# Reading the interface between a nanobody and a lipoate–protein ligase

Here is the target, an archaeal lipoate–protein ligase, or possibly one domain of it: MRTITHVYKPKDGKMIRVILALDNGKISKVVFAGDFFIDPPEKIKELENTLNGKGIEEALHLIETLLGEKVNLIGCSIEDFKKALHEAYTKSRA

And here is the starting nanobody: QVQLQESGGGLVQAGGSLRLSCAASGSVYGLLAAGWYRQAPGKEREQVAGILGEDITDYADSVKGRFTISRDNDTVYLQMNSLKPEDTAVYYCAAVFRRLGRGYANREYWGQGTQVTVSS

Predicted structure:
Amino acid sequence: MRTITHVYKPKDGKMIRVILALDNGKISKVVFAGDFFIDPPEKIKELENTLNGKGIEEALHLIETLLGEKVNLIGCSIEDFKKALHEAYTKSRA
Amino acid sequence: QVQLQESGGGLVQAGGSLRLSCAASGSVYGLLAAGWYRQAPGKEREQVAGILGEDITDYADSVKGRFTISRDNDTVYLQMNSLKPEDTAVYYCAAVFRRLGRGYANREYWGQGTQVTVSS
Repeated sequence: MRTITHVYKPKDGKMIRVILALDNGKISKVVFAGDFFIDPPEKIKELENTLNGKGIEEALHLIETLLGEKVNLIGCSIEDFKKALHEAYTKSRA
Repeated sequence: QVQLQESGGGLVQAGGSLRLSCAASGSVYGLLAAGWYRQAPGKEREQVAGILGEDITDYADSVKGRFTISRDNDTVYLQMNSLKPEDTAVYYCAAVFRRLGRGYANREYWGQGTQVTVSS
């Protein structure tokens, strides 16, 4: 099992740091960090917990679902989170 | 405002051991992930160890079996055994802590580094 740290910097947004561990191609644990604003801040913890045990395709869908309502996200977008995770996943499989 | 401080570096003969510690100055609210990095003169900084959550660890191939990362609550450690002259570098701690407060994301902090010198 390998822990990968990946930074995604969207062109016009704040960077997103992803720290990712995979187990048999599924997310074992993930942490998101960065300079973006997210309110309520507990939403990030909810997302991280929900992604445990998920494959990448389901995880990308869950990002849309969990960040799509009742979340104030400034400095980056839902698409930025998806791309950050997908790049980290790709890097961890190489 | 949080700052990390490494300690435990110094001069040691080849084959020896050192234990590095990384602690936060100020109030912190839950260590989520940490890593140890090193940079030798003229070389790029490289990650040598990482810990995610409580016990998911990983190591660079050059240190596997010799180095062990661990944590106790919010303090991070690196046990370095069987040290070689090529382990000589400045060692940096980086850690991600959960932030409390409206709208703030988890943040990564870096230490200023501690010198490790392994003589032959």

Let's look at the site, numbering each chain sequentially rather than by an antibody scheme. The target offered a face of strands, with hydrophobic Ile19, Ala21 and Val31 alongside Thr3, Arg17 and Lys29. Nearby lay a loop carrying Gly34 and Asp35, and a helical stretch from Pro41 to Glu48. The nanobody's CDR1 and CDR2 rested on the strands, while CDR3 reached from Arg17 across to the helix.

The structures and binding effects were all predicted by models, and experiments might tell a different story. Each mutant was built on the best design so far and compared with it.

## Ile56Tyr

As a result of Ile56Tyr in CDR2, predicted affinity decreased. Isoleucine had lain against the target's Met1, Ala21 and Lys29. Tyrosine kept Ala21 but traded the others for Ser28, and the binder's Leu52 lost touch with Ala21. The broad ring probably fitted this spot less neatly than a compact aliphatic side chain.

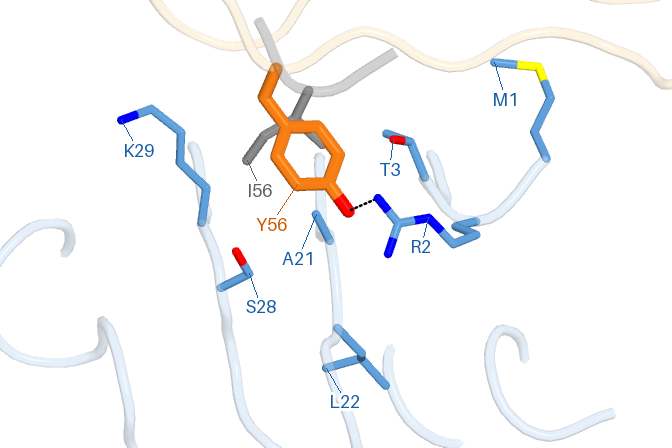
Ile56Tyr near Met1, Ala21, Ser28 and Lys29, with the old side chain gray, the new one orange and target residues blue. Only one of the repeated predictions is pictured each time, with dashes for its possible hydrogen bonds; the discussion ignores those that don't recur across predictions.

## Leu52Asp

The Leu52Asp mutant was predicted to bind the target far worse. This CDR2 leucine had sat in the middle of the strand face, touching the target's Thr3, Ile19, Leu20, Ala21, Lys29 and Val31. With aspartate, no reliable complex emerged. Burying a carboxylate against such a greasy surface presumably cost too much lost hydration.

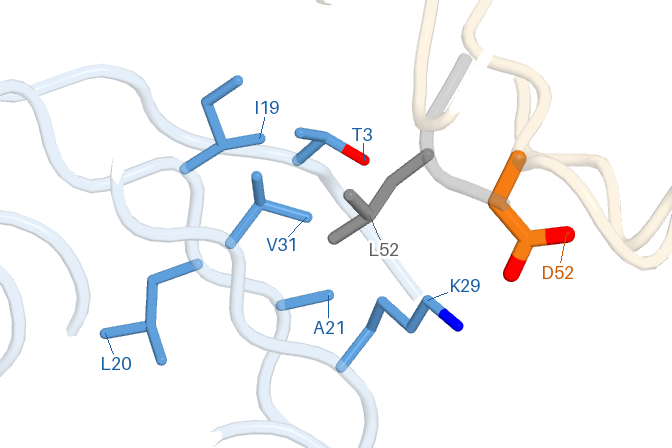
Leu52Asp beside the target's Ile19, Ala21, Lys29 and Val31.

## Leu52Val, Gly103Tyr and Ala105Gly

Predicted affinity for Leu52Val with Gly103Tyr and Ala105Gly was compromised. The shorter valine reached only the target's Ile19 and Lys29. In CDR3, Tyr103 kept the backbone hydrogen bond to the target's Ile38 and added contact with Phe37 and Asp39, while Gly105 gave up Phe36. Thinner hydrophobic cover may have outweighed the gains, though no mutation was isolated.

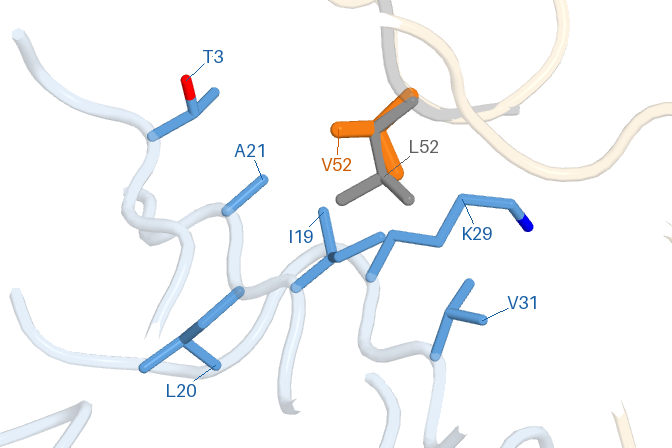
Leu52Val with the target's Ile19, Ala21, Lys29 and Val31.

## Ala33Val and Glu108Trp

With Ala33Val in CDR1 and Glu108Trp in CDR3, modelled affinity roughly held. Val33 added the target's Val31 to its contact with Ile19. Trp108 exchanged a salt bridge to the target's Arg17 for packing across Thr5, Arg17 and Ile19. But the binder's Asn106 lost its hydrogen bond to the target's Phe32 backbone, so gains and losses may have cancelled. The starting design stayed in place.

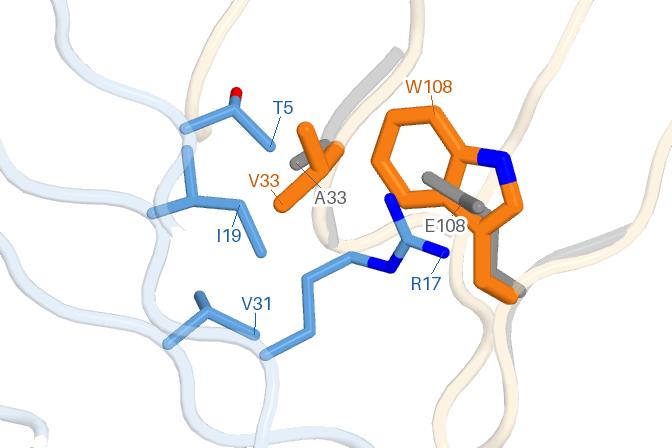
Glu108Trp and Ala33Val with the target's Thr5, Arg17, Ile19 and Val31.

## Ile56Glu, Asp58Thr and Ala105Thr

The mutant with Ile56Glu, Asp58Thr and Ala105Thr was expected to bind far worse. Glu56 only grazed the surface that isoleucine had covered. Thr58 touched the target's Thr3, but lacked aspartate's hydrogen bond to that residue's backbone and its contact with Arg2. Thr105 still met the target's Phe36, so the damage more likely came from CDR2.

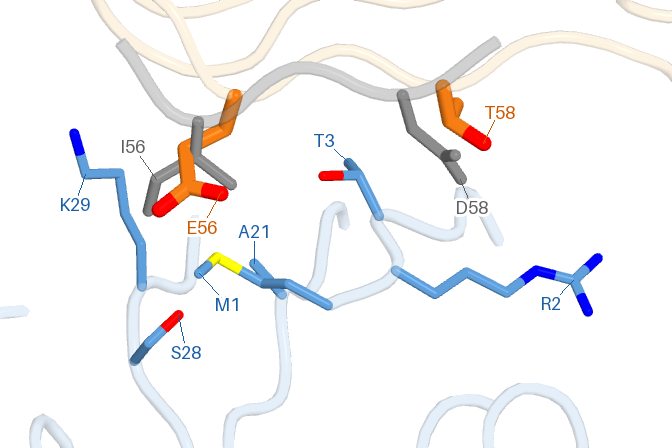
Ile56Glu and Asp58Thr near the target's Met1, Arg2, Thr3, Ala21 and Lys29.

## Tyr104Arg, Ala105Val and Glu108Trp

Computed affinity improved with Tyr104Arg, Ala105Val and Glu108Trp, all in CDR3. Tyr104 had hardly met the target, whereas arginine lay against its Asp35 and hydrogen-bonded to that backbone. Val105 moved from the target's Phe36 to the nonpolar Pro41 and Ile44, and Trp108 rested on Arg17 without the former salt bridge. The loop seemed better seated, and the trio was carried forward.

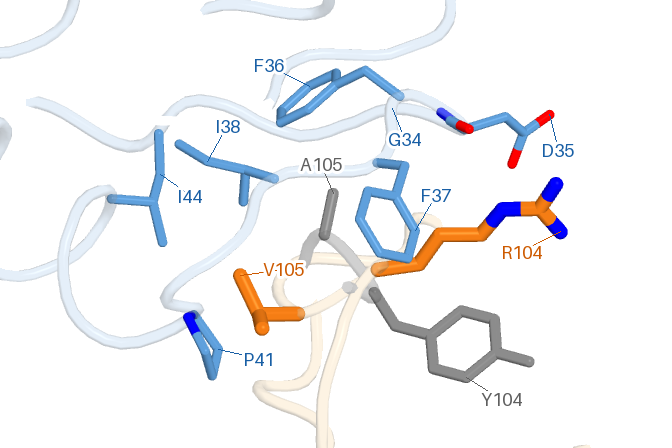
Ala105Val and Tyr104Arg with the target's Asp35, Phe36, Pro41 and Ile44.

## Leu52Asp, Val105Leu and Arg107Met

As a result of Leu52Asp, Val105Leu and Arg107Met, predicted affinity fell sharply. No trustworthy pose was found. Methionine could not reproduce Arg107's salt bridge to the target's Asp35, but Leu52Asp had already been very damaging alone, so we learned little about the CDR3 mutations.

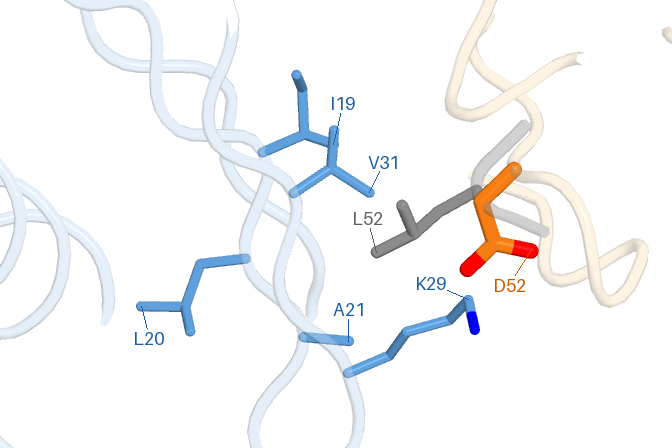
Leu52Asp, laid onto the earlier design's pose, near the target's Ile19, Lys29 and Val31.

## Trp108Glu

The Trp108Glu mutant, a simple reversion, was modelled as binding worse. Notice that glutamate regained its salt bridge with the target's Arg17, and even so tryptophan was preferred. An exposed ion pair competes with water, and an indole lying along the arginine was plausibly worth more in this background.

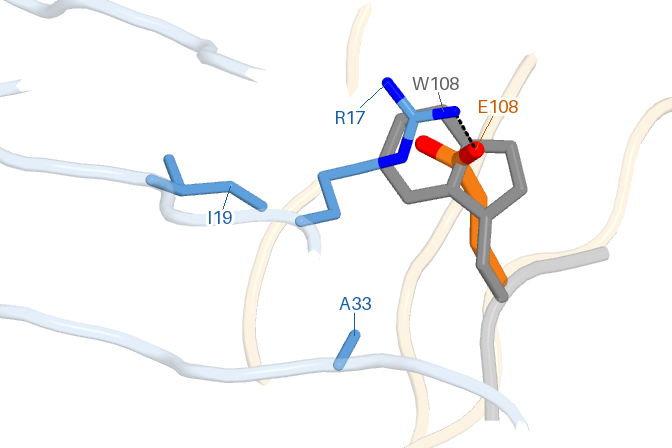
Trp108Glu beside the target's Arg17, Ile19 and Ala33.

## Leu52Ile, Gly101Pro and Arg107Gln

Expected affinity for Leu52Ile, Gly101Pro and Arg107Gln together was reduced. Ile52 gained the target's Thr3 and Ala21 but lost Leu20 and Val31. In CDR3, Pro101 made no lasting contact where glycine had brushed the target's Pro41. Gln107 replaced the salt bridge to Asp35 with a hydrogen bond to the target's Gly34 backbone, and the binder's Arg104 also let go of Asp35. That looser grip was one possible cause.

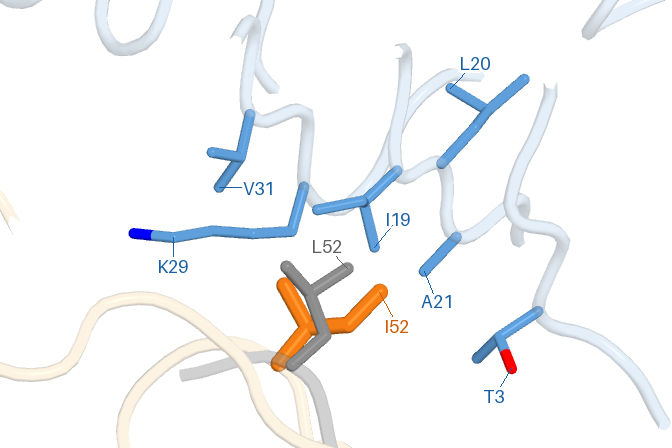
Leu52Ile with the target's Thr3, Ile19, Ala21, Lys29 and Val31.

## Tyr29Ser and Ala33Val

Following Tyr29Ser and Ala33Val in CDR1, predicted affinity increased, and both were kept. Position 29 had no stable contact before or after. Val33 again spanned the target's Ile19 and Val31, where alanine had reached only Ile19. Better hydrophobic filling is a tempting explanation, but valine was never tested alone, and its earlier pairing had been neutral.

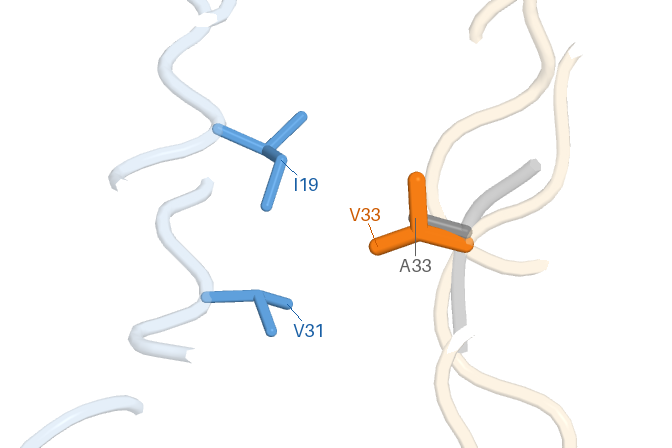
Ala33Val against the target's Ile19 and Val31.

## Ala34Gly

The Ala34Gly mutant was computed to bind better and became the best design so far. Neither residue at this CDR1 position held on to the target, so the contacts did not explain the gain. Removing the methyl group might have let neighboring binder residues settle differently.

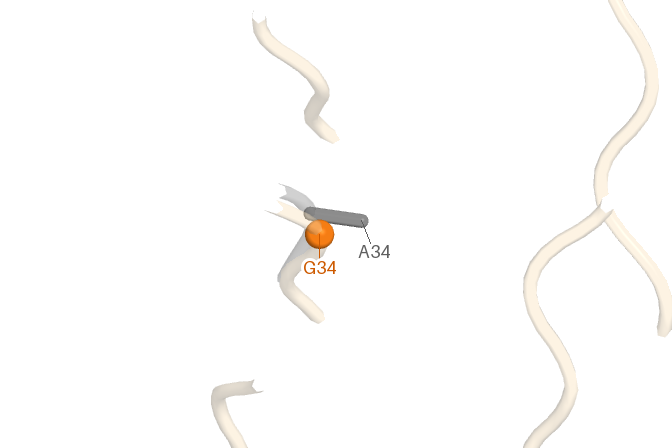
Ala34Gly in the binder, with no target residue close enough to draw.

## Leu32Tyr, Ile56Arg and Arg98Asn

Modelled affinity for Leu32Tyr, Ile56Arg and Arg98Asn was compromised. In CDR1, Tyr32 kept the target's Val31, added Lys29 and hydrogen-bonded to Glu48. Arg56, however, swapped packing on the target's Ala21 and Lys29 for a hydrogen bond to Ser28. In CDR3, Arg98 had by now been lying against the target's Lys45 and pairing with Glu48, while asparagine merely brushed Lys45. The new hydrogen bonds apparently did not repay those losses.

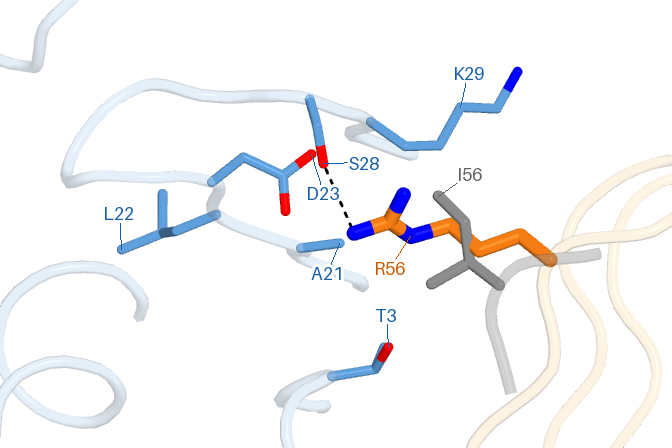
Ile56Arg near the target's Ala21, Ser28 and Lys29.

## Arg107Gln

As a result of Arg107Gln alone, computed affinity dropped steeply. Arginine had formed a salt bridge with the target's Asp35 and hydrogen bonds to the backbone of its Gly34 and Phe36. Of these links, glutamine managed just a hydrogen bond to Asp35. This loop seemed to want both the charge and the several donors of a guanidinium group. The earlier mutant containing Arg107Gln had lost less, though with different partners and background.

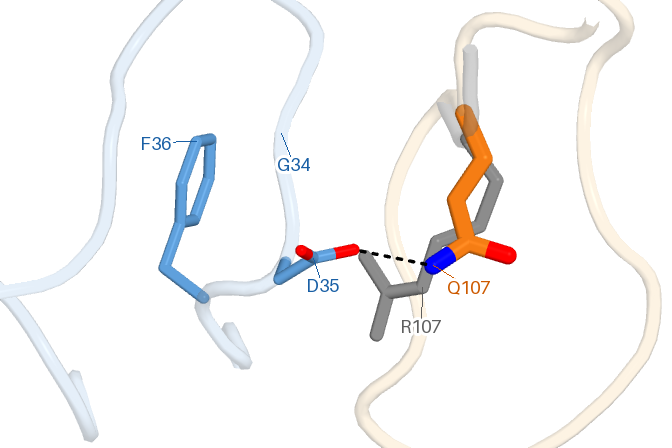
Arg107Gln at the target's Gly34, Asp35 and Phe36.

## Leu100Ser

The Leu100Ser mutant was predicted to bind better, and the mutation was retained. This CDR3 position had no persistent target contact with either side chain, and the binder's Arg107 even lost some packing against the target's Asp35. The contacts gave no reason for the improvement, although serine may suit a water-facing position better.

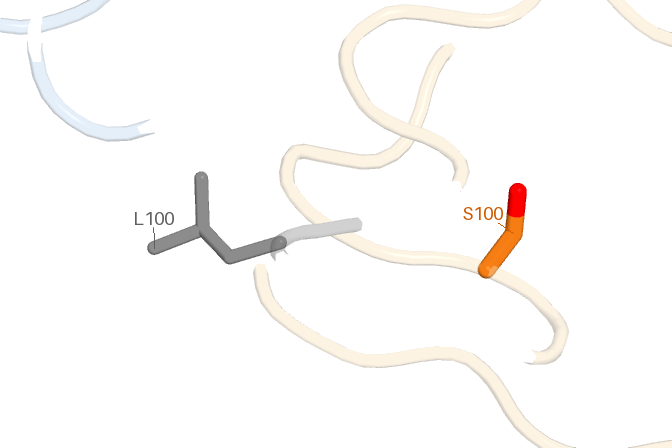
Leu100Ser, with the old binder laid onto the new pose and no target residue near enough to draw.

## Arg99Ser and Asn106Arg

Predicted affinity for Arg99Ser with Asn106Arg was severely compromised. Ser99 lost arginine's salt bridge to the target's Glu42. Asn106 had hydrogen-bonded to the target's Glu48 and Phe32 backbone. Arg106 kept the backbone link to the target's Gly34 and formed a salt bridge with Glu48, but lost the Phe32 bond. Meanwhile the binder's Arg98 parted from Glu48 and Lys45. The new arginine may simply have displaced an existing partner.

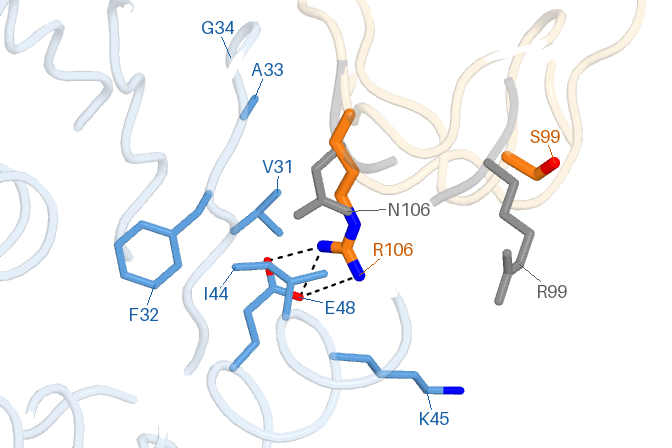
Asn106Arg and Arg99Ser with the target's Phe32, Gly34, Ile44, Lys45 and Glu48.

## Leu32Phe, Leu52Ser and Arg99Tyr

With Leu32Phe, Leu52Ser and Arg99Tyr, expected affinity decreased greatly. The complex could not be placed with confidence. Both leucines had touched the target's Val31, and Arg99 had paired with its Glu42. A small polar residue at 52 was a natural suspect, given the aspartate result, but any of the three could have contributed.

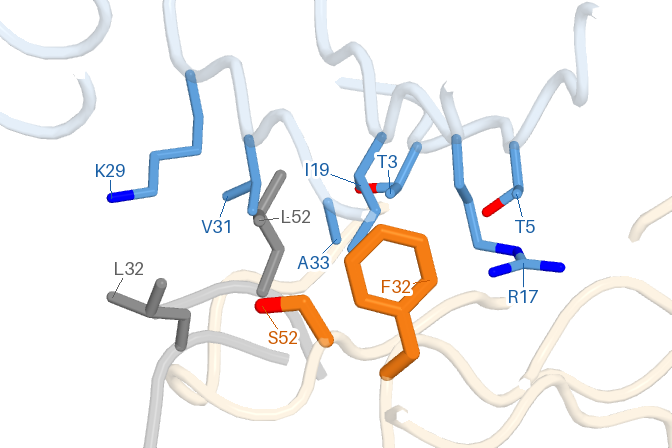
Leu52Ser and Leu32Phe near the target's Ile19, Lys29 and Val31.

## Ile56Asn, Asp58Gly and Arg98Leu

The mutant with Ile56Asn, Asp58Gly and Arg98Leu was modelled as binding far worse. It had no dependable pose. It removed the side chains that had covered the target's Ala21 and Lys29, hydrogen-bonded to Thr3 and paired with Glu48. Losing these separate anchors together was probably too much.

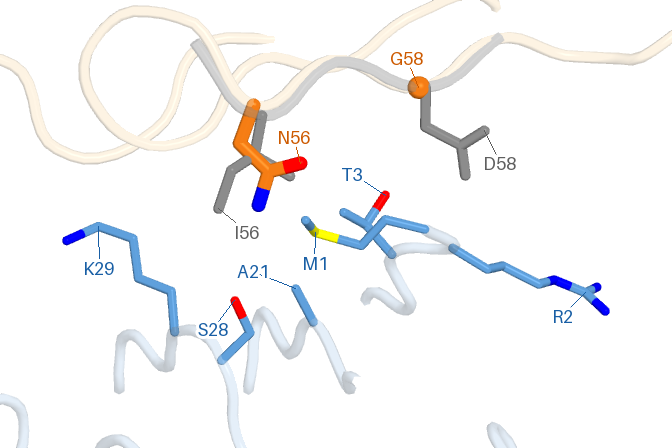
Ile56Asn and Asp58Gly, laid onto the earlier design's pose, near the target's Thr3, Ala21 and Lys29.

## What this target wanted

The best design overall carried Tyr29Ser, Ala33Val, Ala34Gly, Leu100Ser, Tyr104Arg, Ala105Val and Glu108Trp. It was predicted to bind far better than the start, with a confidently modelled interface.

Here is its sequence: QVQLQESGGGLVQAGGSLRLSCAASGSVSGLLVGGWYRQAPGKEREQVAGILGEDITDYADSVKGRFTISRDNDTVYLQMNSLKPEDTAVYYCAAVFRRSGRGRVNRWYWGQGTQVTVSS

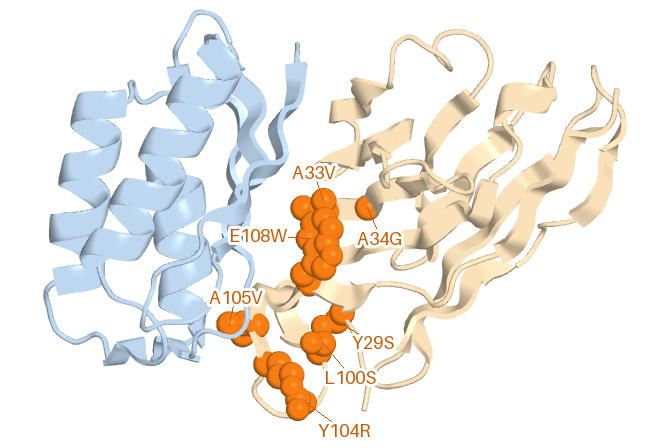
The whole final complex, target pale blue and binder pale orange, with side chains that differ from the start as orange spheres.

So what should you take home? On the target's strands, the predictions favored aliphatic cover. The binder's Leu32, Val33, Leu52 and Ile56 lay over Ile19, Ala21, Lys29 and Val31, and its Val96 met the target's Ala33. Every mutant that replaced Leu52 or Ile56 fared worse, though most carried other mutations too. Alongside, the binder's Asp58 hydrogen-bonded to the target's Thr3, and Trp108, preferred over glutamate, covered Thr5, Arg17 and Ile19.

Around the target's loop and helix, the predictions favored well-placed polar groups. The clearest case was the binder's Arg107 at Asp35. Combined mutants also supported keeping its Arg98 for Glu48, Arg99 for Glu42, and compact Asn106 for Glu48 and the nearby backbone. Away from the interface, small residues at binder positions 34 and 100 helped for reasons the contacts left open.

Finally, the predictions argued against a charged or polar residue at binder position 52, a bulky ring at 56, losing the arginine at 107, and adding a salt bridge at the expense of good packing or an existing partner.